# Designing a minibinder for NIS1

NIS1 is a secreted protein from the Leotiomycetes, a class of fungi. The sequence used here may be just one domain of it.

Target: MRFSTATISSALTALTFLVPANARIAGVAAPAVIAPGTPFVVQLLTENYIQTVYDVSAAFGLSPAPGYQGALGTTIGSVYIGPGKSNILEPLNFTVSIDSDTIYGQKTLTAAVMSLYGVSSSPALTGFNVTVTVGKETSTDYVQSSGSIVF

The binder is a small helical protein of 66 residues.

Starting binder: DEELARLFRDFPPSSPEYAAGFAEVFRAILAEEGLDEDDLSPAEMDEVTHKANRAIREMQRQAQHQ

Modelled complex:
């Protein structure tokens, strides 16, 4: 018989000291074409991070392309994230819609994310934007941001 | 090296082993650039984080082209 009791205790101890993989929000993705008045999924994209992160909330906005520095535009949704959806290495999916009378054309979709970084819970506001087209039918193909912006 | 590449191949991103491998790559980049983990500016933290994630993707891509 192998040392199964000691092995189990060591594995349980290691698991209780192992922090789940840490992740931060590093982008936003949305359908390349979005139909007004029809719900669609917006994604917050994640990546590995060295510190724990508490993602508190996000707000999503739409503005005429190319958008305005420091501005969210017209709010199309906001969400609580919380500890159960923080440090997640899969994309975070949220359902939002744009107003049914939104005019067709190129728009900037902006996400503003409020997070607390590290064990000291240092607050940061991080933005991400992506150019989308408001049009007749919501596409299945997605576009994603390329970097972050500061509010 | 080969141990890190196996780690990123054999463990899912959500696993403690993958997280440990990420931390190894992250700290290797800090040492290479002469940066102190306890004294990073926000811009340095962001840059090193991006470099670490890019390095892991490159290790995975190279394994695919074998």
């Amino acid at each position: 018989m192998r040392f199964s009791t000691a092995t189990i205790s060591s594995a349980l101890t290691a698991l209780t000291f192992l922090v789940p993989a840490n992740a931060r929000i590093a982008g936003v993705a949305a359908p390349a074409v979005i139909a007004p008045g029809t719900p669609f999924v917006v994604q917050l994209l994640t990546e590995n991070y060295i510190q724990t992160v508490y993602d508190v909330s996000a707000a999503f906005g739409l503005s005429p392309a190319p958008g305005y520095q420091g501005a969210l535009g017209t709010t199309i949704g906001s969400v609580y994230i919380g500890p159960g959806k923080s440090n997640i290495l899969e994309p975070l999916n949220f359902t939002v819609s744009i107003d049914s009378d939104t005019i067709y054309g190129q728009k900037t979709l902006t996400a503003a994310v409020m997070s607390l970084y590290g064990v000291s819970s240092s607050p940061a506001l991080t933005g991400f934007n992506v150019t989308v087209t408001v049009g007749k039918e919501t596409s299945t193909d997605y576009v994603q941001s390329s970097g972050s912006i500061v509010f | 090296d080969e141990e890190l590449a196996r780690l990123f191949r054999d463990f899912p991103p959500s696993s403690p082993e993958y997280a440990a491998g990420f931390a190894e790559v992250f700290r290797a980049i800090l040492a290479e650039e002469g940066l102190d983990e306890d004294d990073l500016s926000p811009a340095e933290m962001d840059e090193v984080t991006h470099k670490a994630n890019r390095a892991i993707r490159e290790m995975q891509r190279q394994a695919q082209h074998q």

The site centers on the target's Glu47, Asn48, Tyr49 and Ile50, where a strand runs into a loop, with Ala21, Arg24 and Leu89 nearby. The binder meets it with helices 2 and 3 and the loop before helix 2. All structures and outcomes here come from a structural model, so they are plausible predictions that no experiment has checked.

Each trial mutates the reference, meaning the best binder so far, and is compared with it.

Trial 1. Ser14 to Asp and Thr49 to Lys. The binder's Ser14, in the loop, only grazes the target's Ala21 and Leu89, while its Thr49, on helix 3, rests against the target's Arg24 and Tyr49. The pair is expected to hurt badly, and the model finds no convincing way to dock the variant. A long, positive lysine beside the target's arginine is a plausible cause, though Asp14 may contribute.

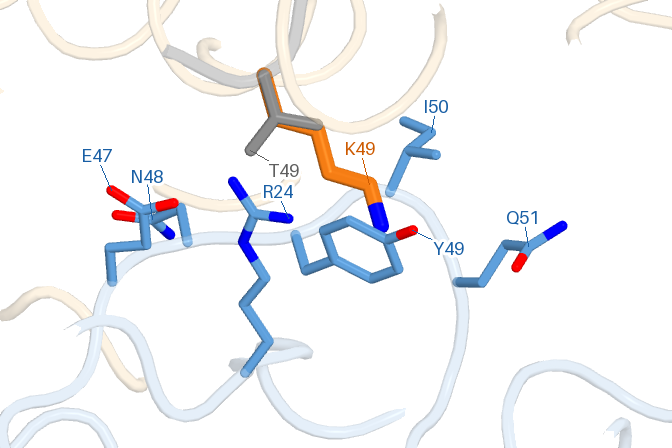
Thr49 to Lys near the target's Arg24 and Tyr49, with the old side chain in gray, the new one in orange and target residues in blue. Here and below, any dashes link polar atoms that lie close in one sampled model; the description keeps to bonds found in a majority of the models.

Trial 2. Met45 to Ile and Asp46 to Met, both on helix 3. Met45 lies against the target's Tyr49 and Ile50, and Asp46 forms a salt bridge with the target's Arg24. Predicted affinity is far lower, with no reliable pose. Methionine cannot pair with a charge, and isoleucine reshapes a hydrophobic contact, so either mutation could be responsible.

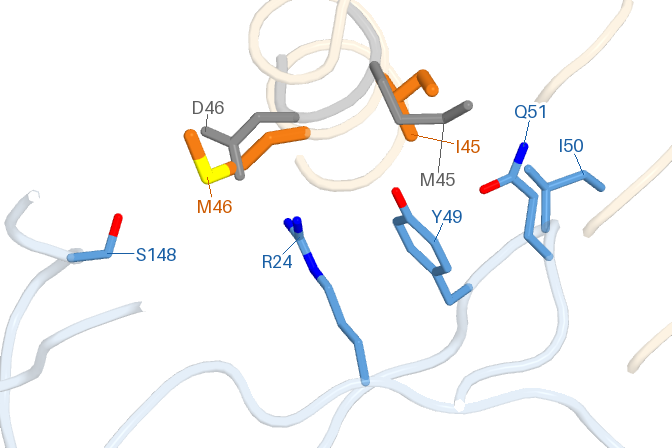
Met45 to Ile and Asp46 to Met, with the target's Arg24, Tyr49 and Ile50.

Trial 3. Phe26 to Ala and Asp46 to Arg. Phe26, on helix 2, covers the target's Ile50, and Asp46 is the partner of the target's Arg24. The modelled interaction gets much weaker, and the binder has no clear placement. Alanine removes most of a hydrophobic surface, while arginine puts like charges together, and both probably carry a cost.

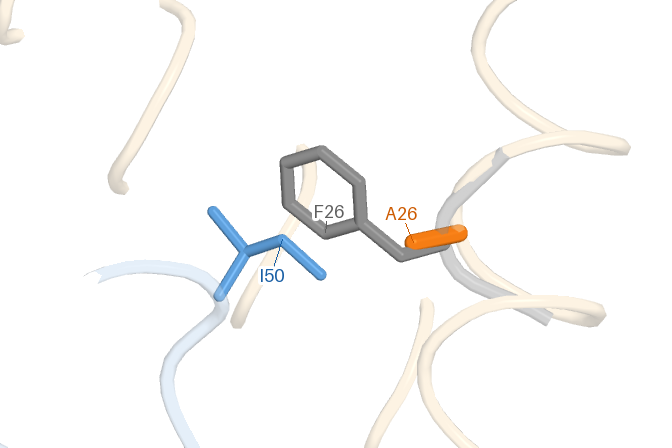
Phe26 to Ala beside the target's Ile50.

Trial 4. Met45 to Ile alone, at the contact with the target's Tyr49 and Ile50. This is expected to reduce affinity sharply, again leaving no trustworthy pose, so it could account for trial 2 by itself. Hydrophobicity is evidently not enough. Isoleucine is shorter and branches next to the backbone, and it probably cannot follow the surface as flexible methionine does.

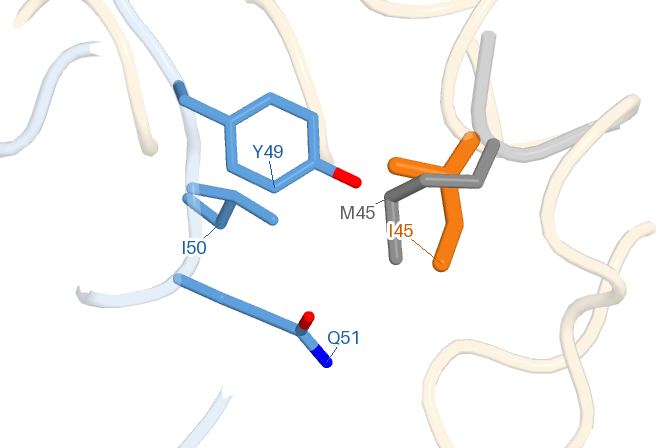
Met45 to Ile, with the target's Tyr49, Ile50 and Gln51.

Trial 5. Asp46 to Glu lengthens the side chain that pairs with the target's Arg24 by one carbon. Predicted affinity is lower. The salt bridge survives, so the contacts alone do not explain the drop. The shorter aspartate may hold the charge at a better distance, with less flexibility to give up.

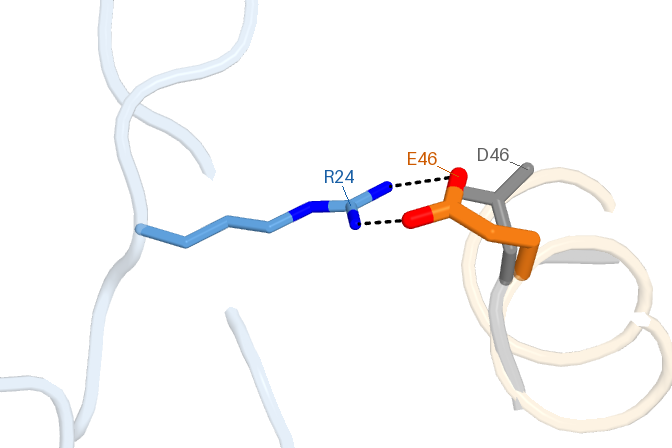
Asp46 to Glu beside the target's Arg24.

Trial 6. Glu17 to Gln, on helix 2, where the glutamate has no lasting contact with the target. The mutation is expected to help, and the variant becomes the reference. Gln17 settles against Thr16 in a target helix, and the binder's Ala20 now meets the target's Val19. A neutral amide is easier to shield from water than a charged group, which may let this edge of the interface close.

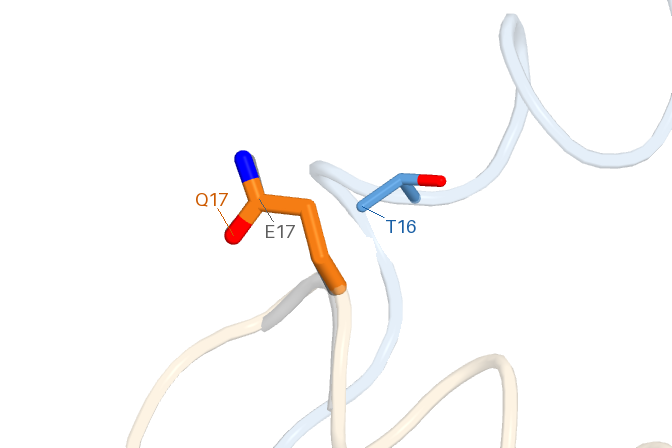
Glu17 to Gln next to the target's Thr16.

Trial 7. Phe22 to Leu and Asp46 to Tyr. Phe22, on helix 2, spans the target's Asn48, Tyr49 and Ile50, while Asp46 holds the salt bridge to Arg24. Together they are expected to reduce affinity greatly, and no dependable pose emerges. Leucine may be too small to replace a broad, flat ring at the center of the site, but the charge pair disappears at the same time.

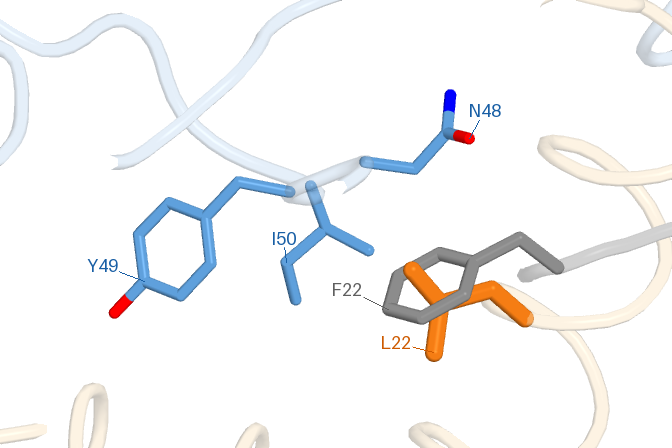
Phe22 to Leu, with the target's Asn48, Tyr49 and Ile50.

Trial 8. Glu24 to Ala and Phe26 to Leu, both on helix 2. Glu24 makes no consistent target contact, and Phe26 sits on the target's Ile50. The modelled interaction gets weaker. Leu26 still reaches Ile50, and Ala24 stays clear of the target. Leucine may cover Ile50 less well than a ring does, although an indirect effect of Ala24 is possible.

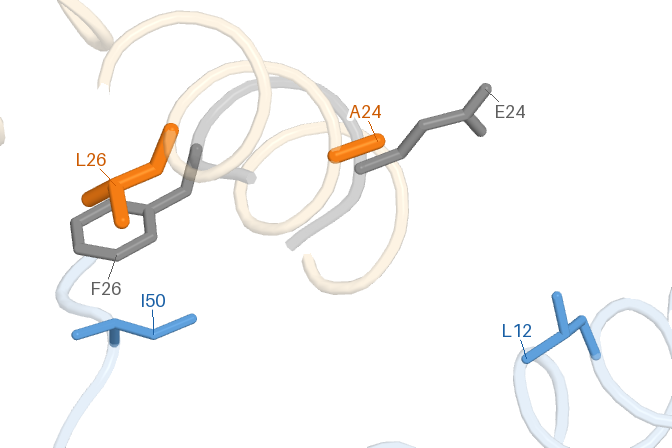
Phe26 to Leu and Glu24 to Ala, with the target's Ile50 and Leu12.

Trial 9. Phe22 to Leu and Phe26 to Gly replace both rings that touch the target's Ile50, the first of which also meets Asn48 and Tyr49. Predicted affinity falls steeply, and the model cannot place the binder with confidence. Much of the hydrophobic face of helix 2 is gone, and glycine may also loosen the helix itself.

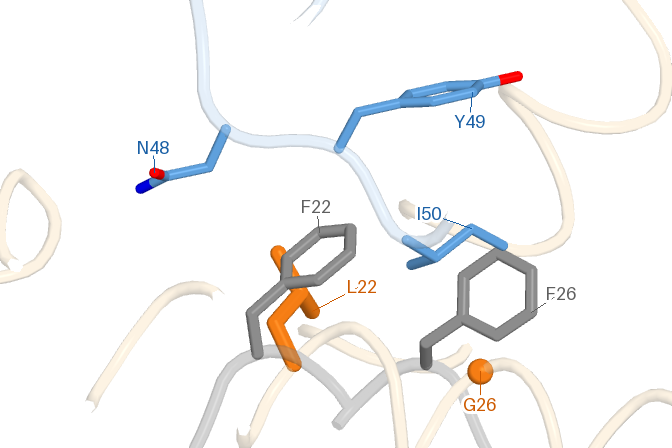
Phe22 to Leu and Phe26 to Gly, with the target's Asn48, Tyr49 and Ile50.

Trial 10. Phe26 to Trp and Asp46 to Tyr change the ring on the target's Ile50 and the partner of its Arg24. The combination is expected to hurt. Trp26 keeps the Ile50 contact, while Tyr46 lies against Arg24 and hydrogen bonds to the target's Ser148. These contacts may not repay the lost salt bridge, or tryptophan may be too bulky. Since Tyr46 permits a pose here, Leu22 becomes the likelier cause of the lost pose in trial 7.

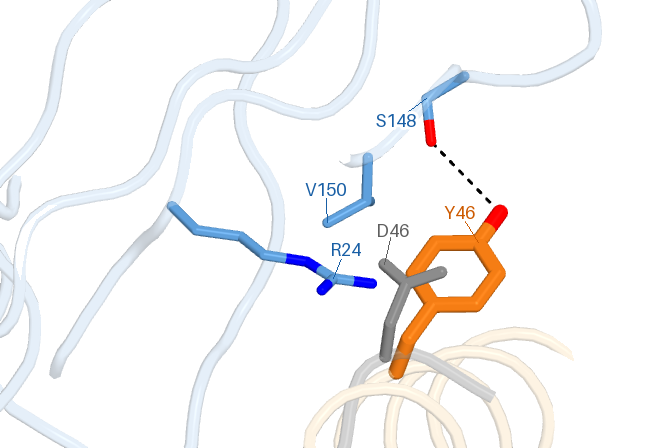
Asp46 to Tyr, with the target's Arg24, Ser148 and Val150.

Trial 11. Pro42 to Tyr and Asn53 to His, both on helix 3. Pro42 has no stable target contact, while Asn53 touches the target's Glu47 and hydrogen bonds to the backbone of Asn48. Predicted affinity is much higher, and both mutations enter the reference. Tyr42 reaches a new patch, the target's Tyr117 and Ala124. His53 keeps the backbone bond and rests against both Glu47 and Asn48. Each ring plausibly buries more surface, and their shares of the gain cannot be separated.

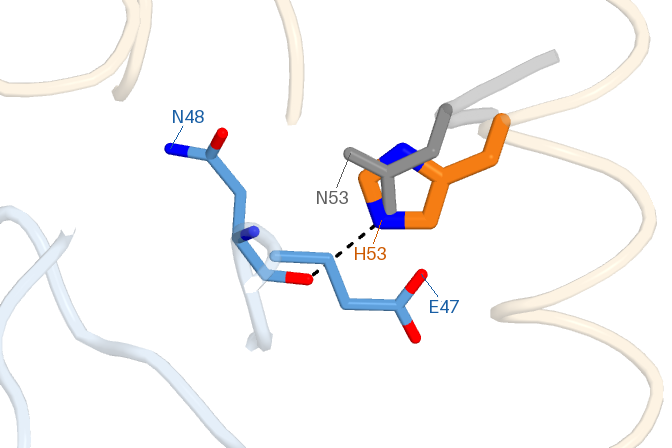
Asn53 to His, with the target's Glu47 and Asn48.

Trial 12. Ala23 to Glu and Phe26 to Tyr, one turn apart on helix 2. Ala23 just brushes the target's Ile50, and Phe26 lies against it. The modelled interaction gets stronger, so this pair is carried forward too. Glu23 and Tyr26 both contact Ile50, while the binder's Phe22 and Met45 no longer do. The carbon stem of glutamate and the tyrosine ring may cover Ile50 together, leaving their polar tips toward water.

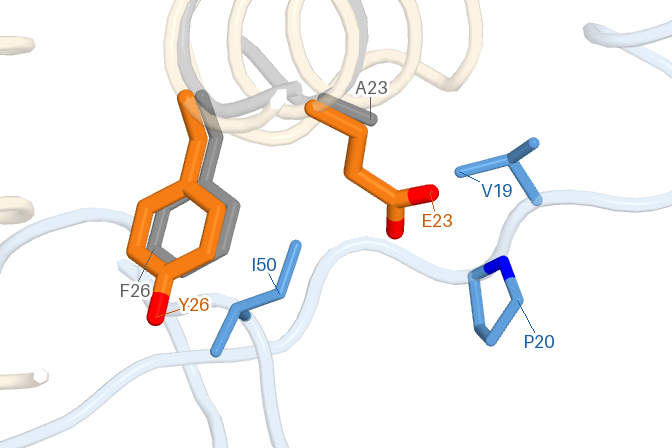
Ala23 to Glu and Phe26 to Tyr, with the target's Val19, Pro20 and Ile50.

Trial 13. Leu7 to Glu and Tyr18 to Arg. Leu7, on helix 1, has no regular target contact, and Tyr18, on helix 2, leans on the target's Asn48. This is expected to hurt considerably, and the binder shifts position. Glu7 hydrogen bonds to the target's Tyr54 and Arg18 to the backbone of its Leu15. The binder's Gln17 and Phe22 gain contacts as well, but its Pro13 loses both a backbone hydrogen bond to the target's Asn48 and its contact with Leu89. The new bonds seem a poor trade for the original fit around Asn48.

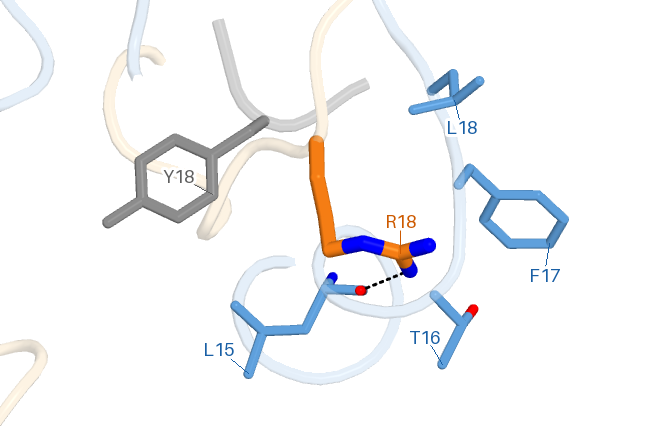
Tyr18 to Arg, with the target's Leu15, Thr16, Phe17 and Leu18.

Trial 14. Glu24 to Ala and His53 to Trp. In this reference Glu24 skims the target's Leu12, while His53 touches Glu47 and Asn48 and bonds to the Asn48 backbone. Predicted affinity is lower. Ala24 has no lasting target contact. Trp53 still touches both target residues, but its hydrogen bond goes to Glu47 instead. Losing the backbone bond is a likely cost, though Ala24, also present in trial 8, may share the blame.

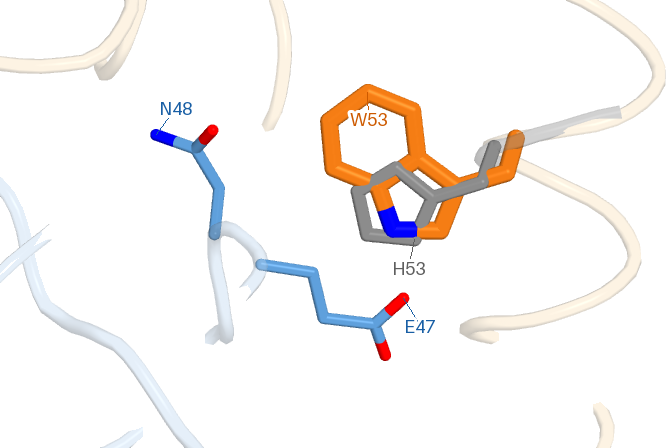
His53 to Trp, with the target's Glu47 and Asn48.

Trial 15. Glu24 to Leu and Tyr26 to Asn, where the old residues lightly touch the target's Leu12 and cover its Ile50, respectively. The modelled interaction gets far weaker. Leu24 meets the target's Leu12 and Leu15, and Asn26 still touches Ile50. Elsewhere, the binder's Ser14, Phe22 and Tyr42 gain contacts, while its Glu23 leaves Ile50 and its Pro13 leaves Leu89. Small, polar asparagine is probably a poor cover for Ile50, and Leu24 may also nudge the helix.

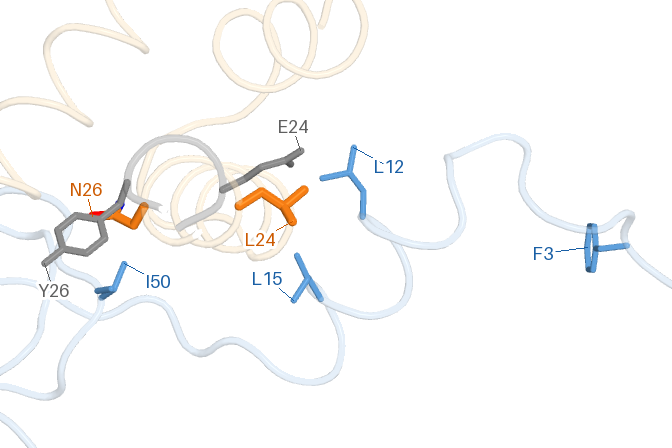
Glu24 to Leu and Tyr26 to Asn, with the target's Leu12, Leu15 and Ile50.

Trial 16. Ser14 to Leu and Val25 to Ile. Ser14 sits at the edge of the target's Ala21 and Leu89, and Val25, on helix 2, has no persistent target contact. The pair is expected to reduce affinity severely, with no credible pose. The old contacts offer little explanation. Leucine might disturb the loop, as aspartate might in trial 1, or isoleucine might crowd the binder's own fold.

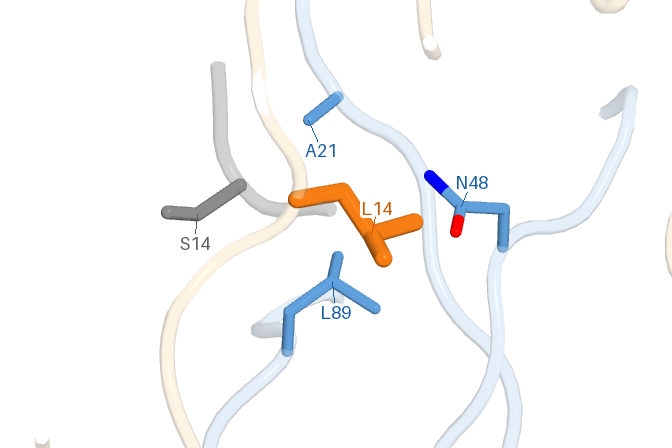
Ser14 to Leu, with the target's Ala21, Asn48 and Leu89.

The best design is the reference from trial 12, which carries Glu17 to Gln, Ala23 to Glu, Phe26 to Tyr, Pro42 to Tyr and Asn53 to His. Its predicted affinity is far higher than that of the starting binder, and the model is confident in its interface.

Final binder: DEELARLFRDFPPSSPQYAAGFEEVYRAILAEEGLDEDDLSYAEMDEVTHKAHRAIREMQRQAQHQ

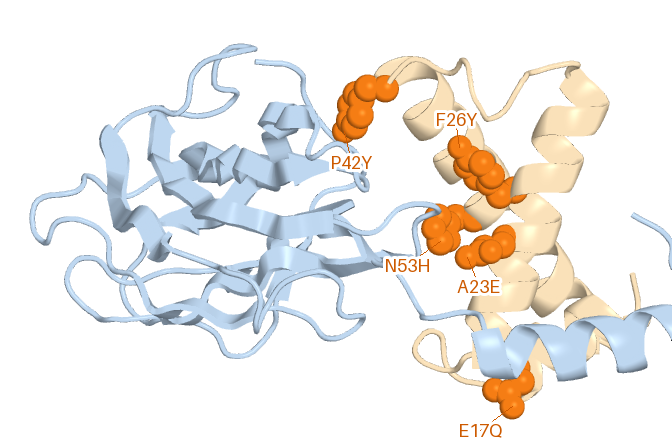
The whole final complex, with the target in pale blue, the binder in pale orange and the side chains that differ from the start as orange spheres.

The predictions favor a binder that surrounds the target's Asn48, Tyr49 and Ile50. On the binder, that means aromatic rings at Tyr18 and Phe22, a flexible Met45 against Tyr49, and Tyr26 with Glu23 over Ile50. Pro13 and His53 supply hydrogen bonds to Asn48, and Ala19 rests on the target's Ala21. The target's Arg24 is best served by a short acid, Asp46, with a small, uncharged Thr49 alongside. At the edges, the model favors neutral Gln17 and a Tyr42 that reaches the target's Tyr117.

The clearest things to avoid in the binder are isoleucine at 45 and, less severely, glutamate at 46. Paired mutations also argue, with less certainty, against losing the rings at 18, 22 and 26, placing positive charges near the target's Arg24, using tryptophan at 26 or 53, and replacing Ser14 or Glu24. In these models, new contacts tend to pay off when the fit around the target's Asn48 and the salt bridge to its Arg24 stay intact.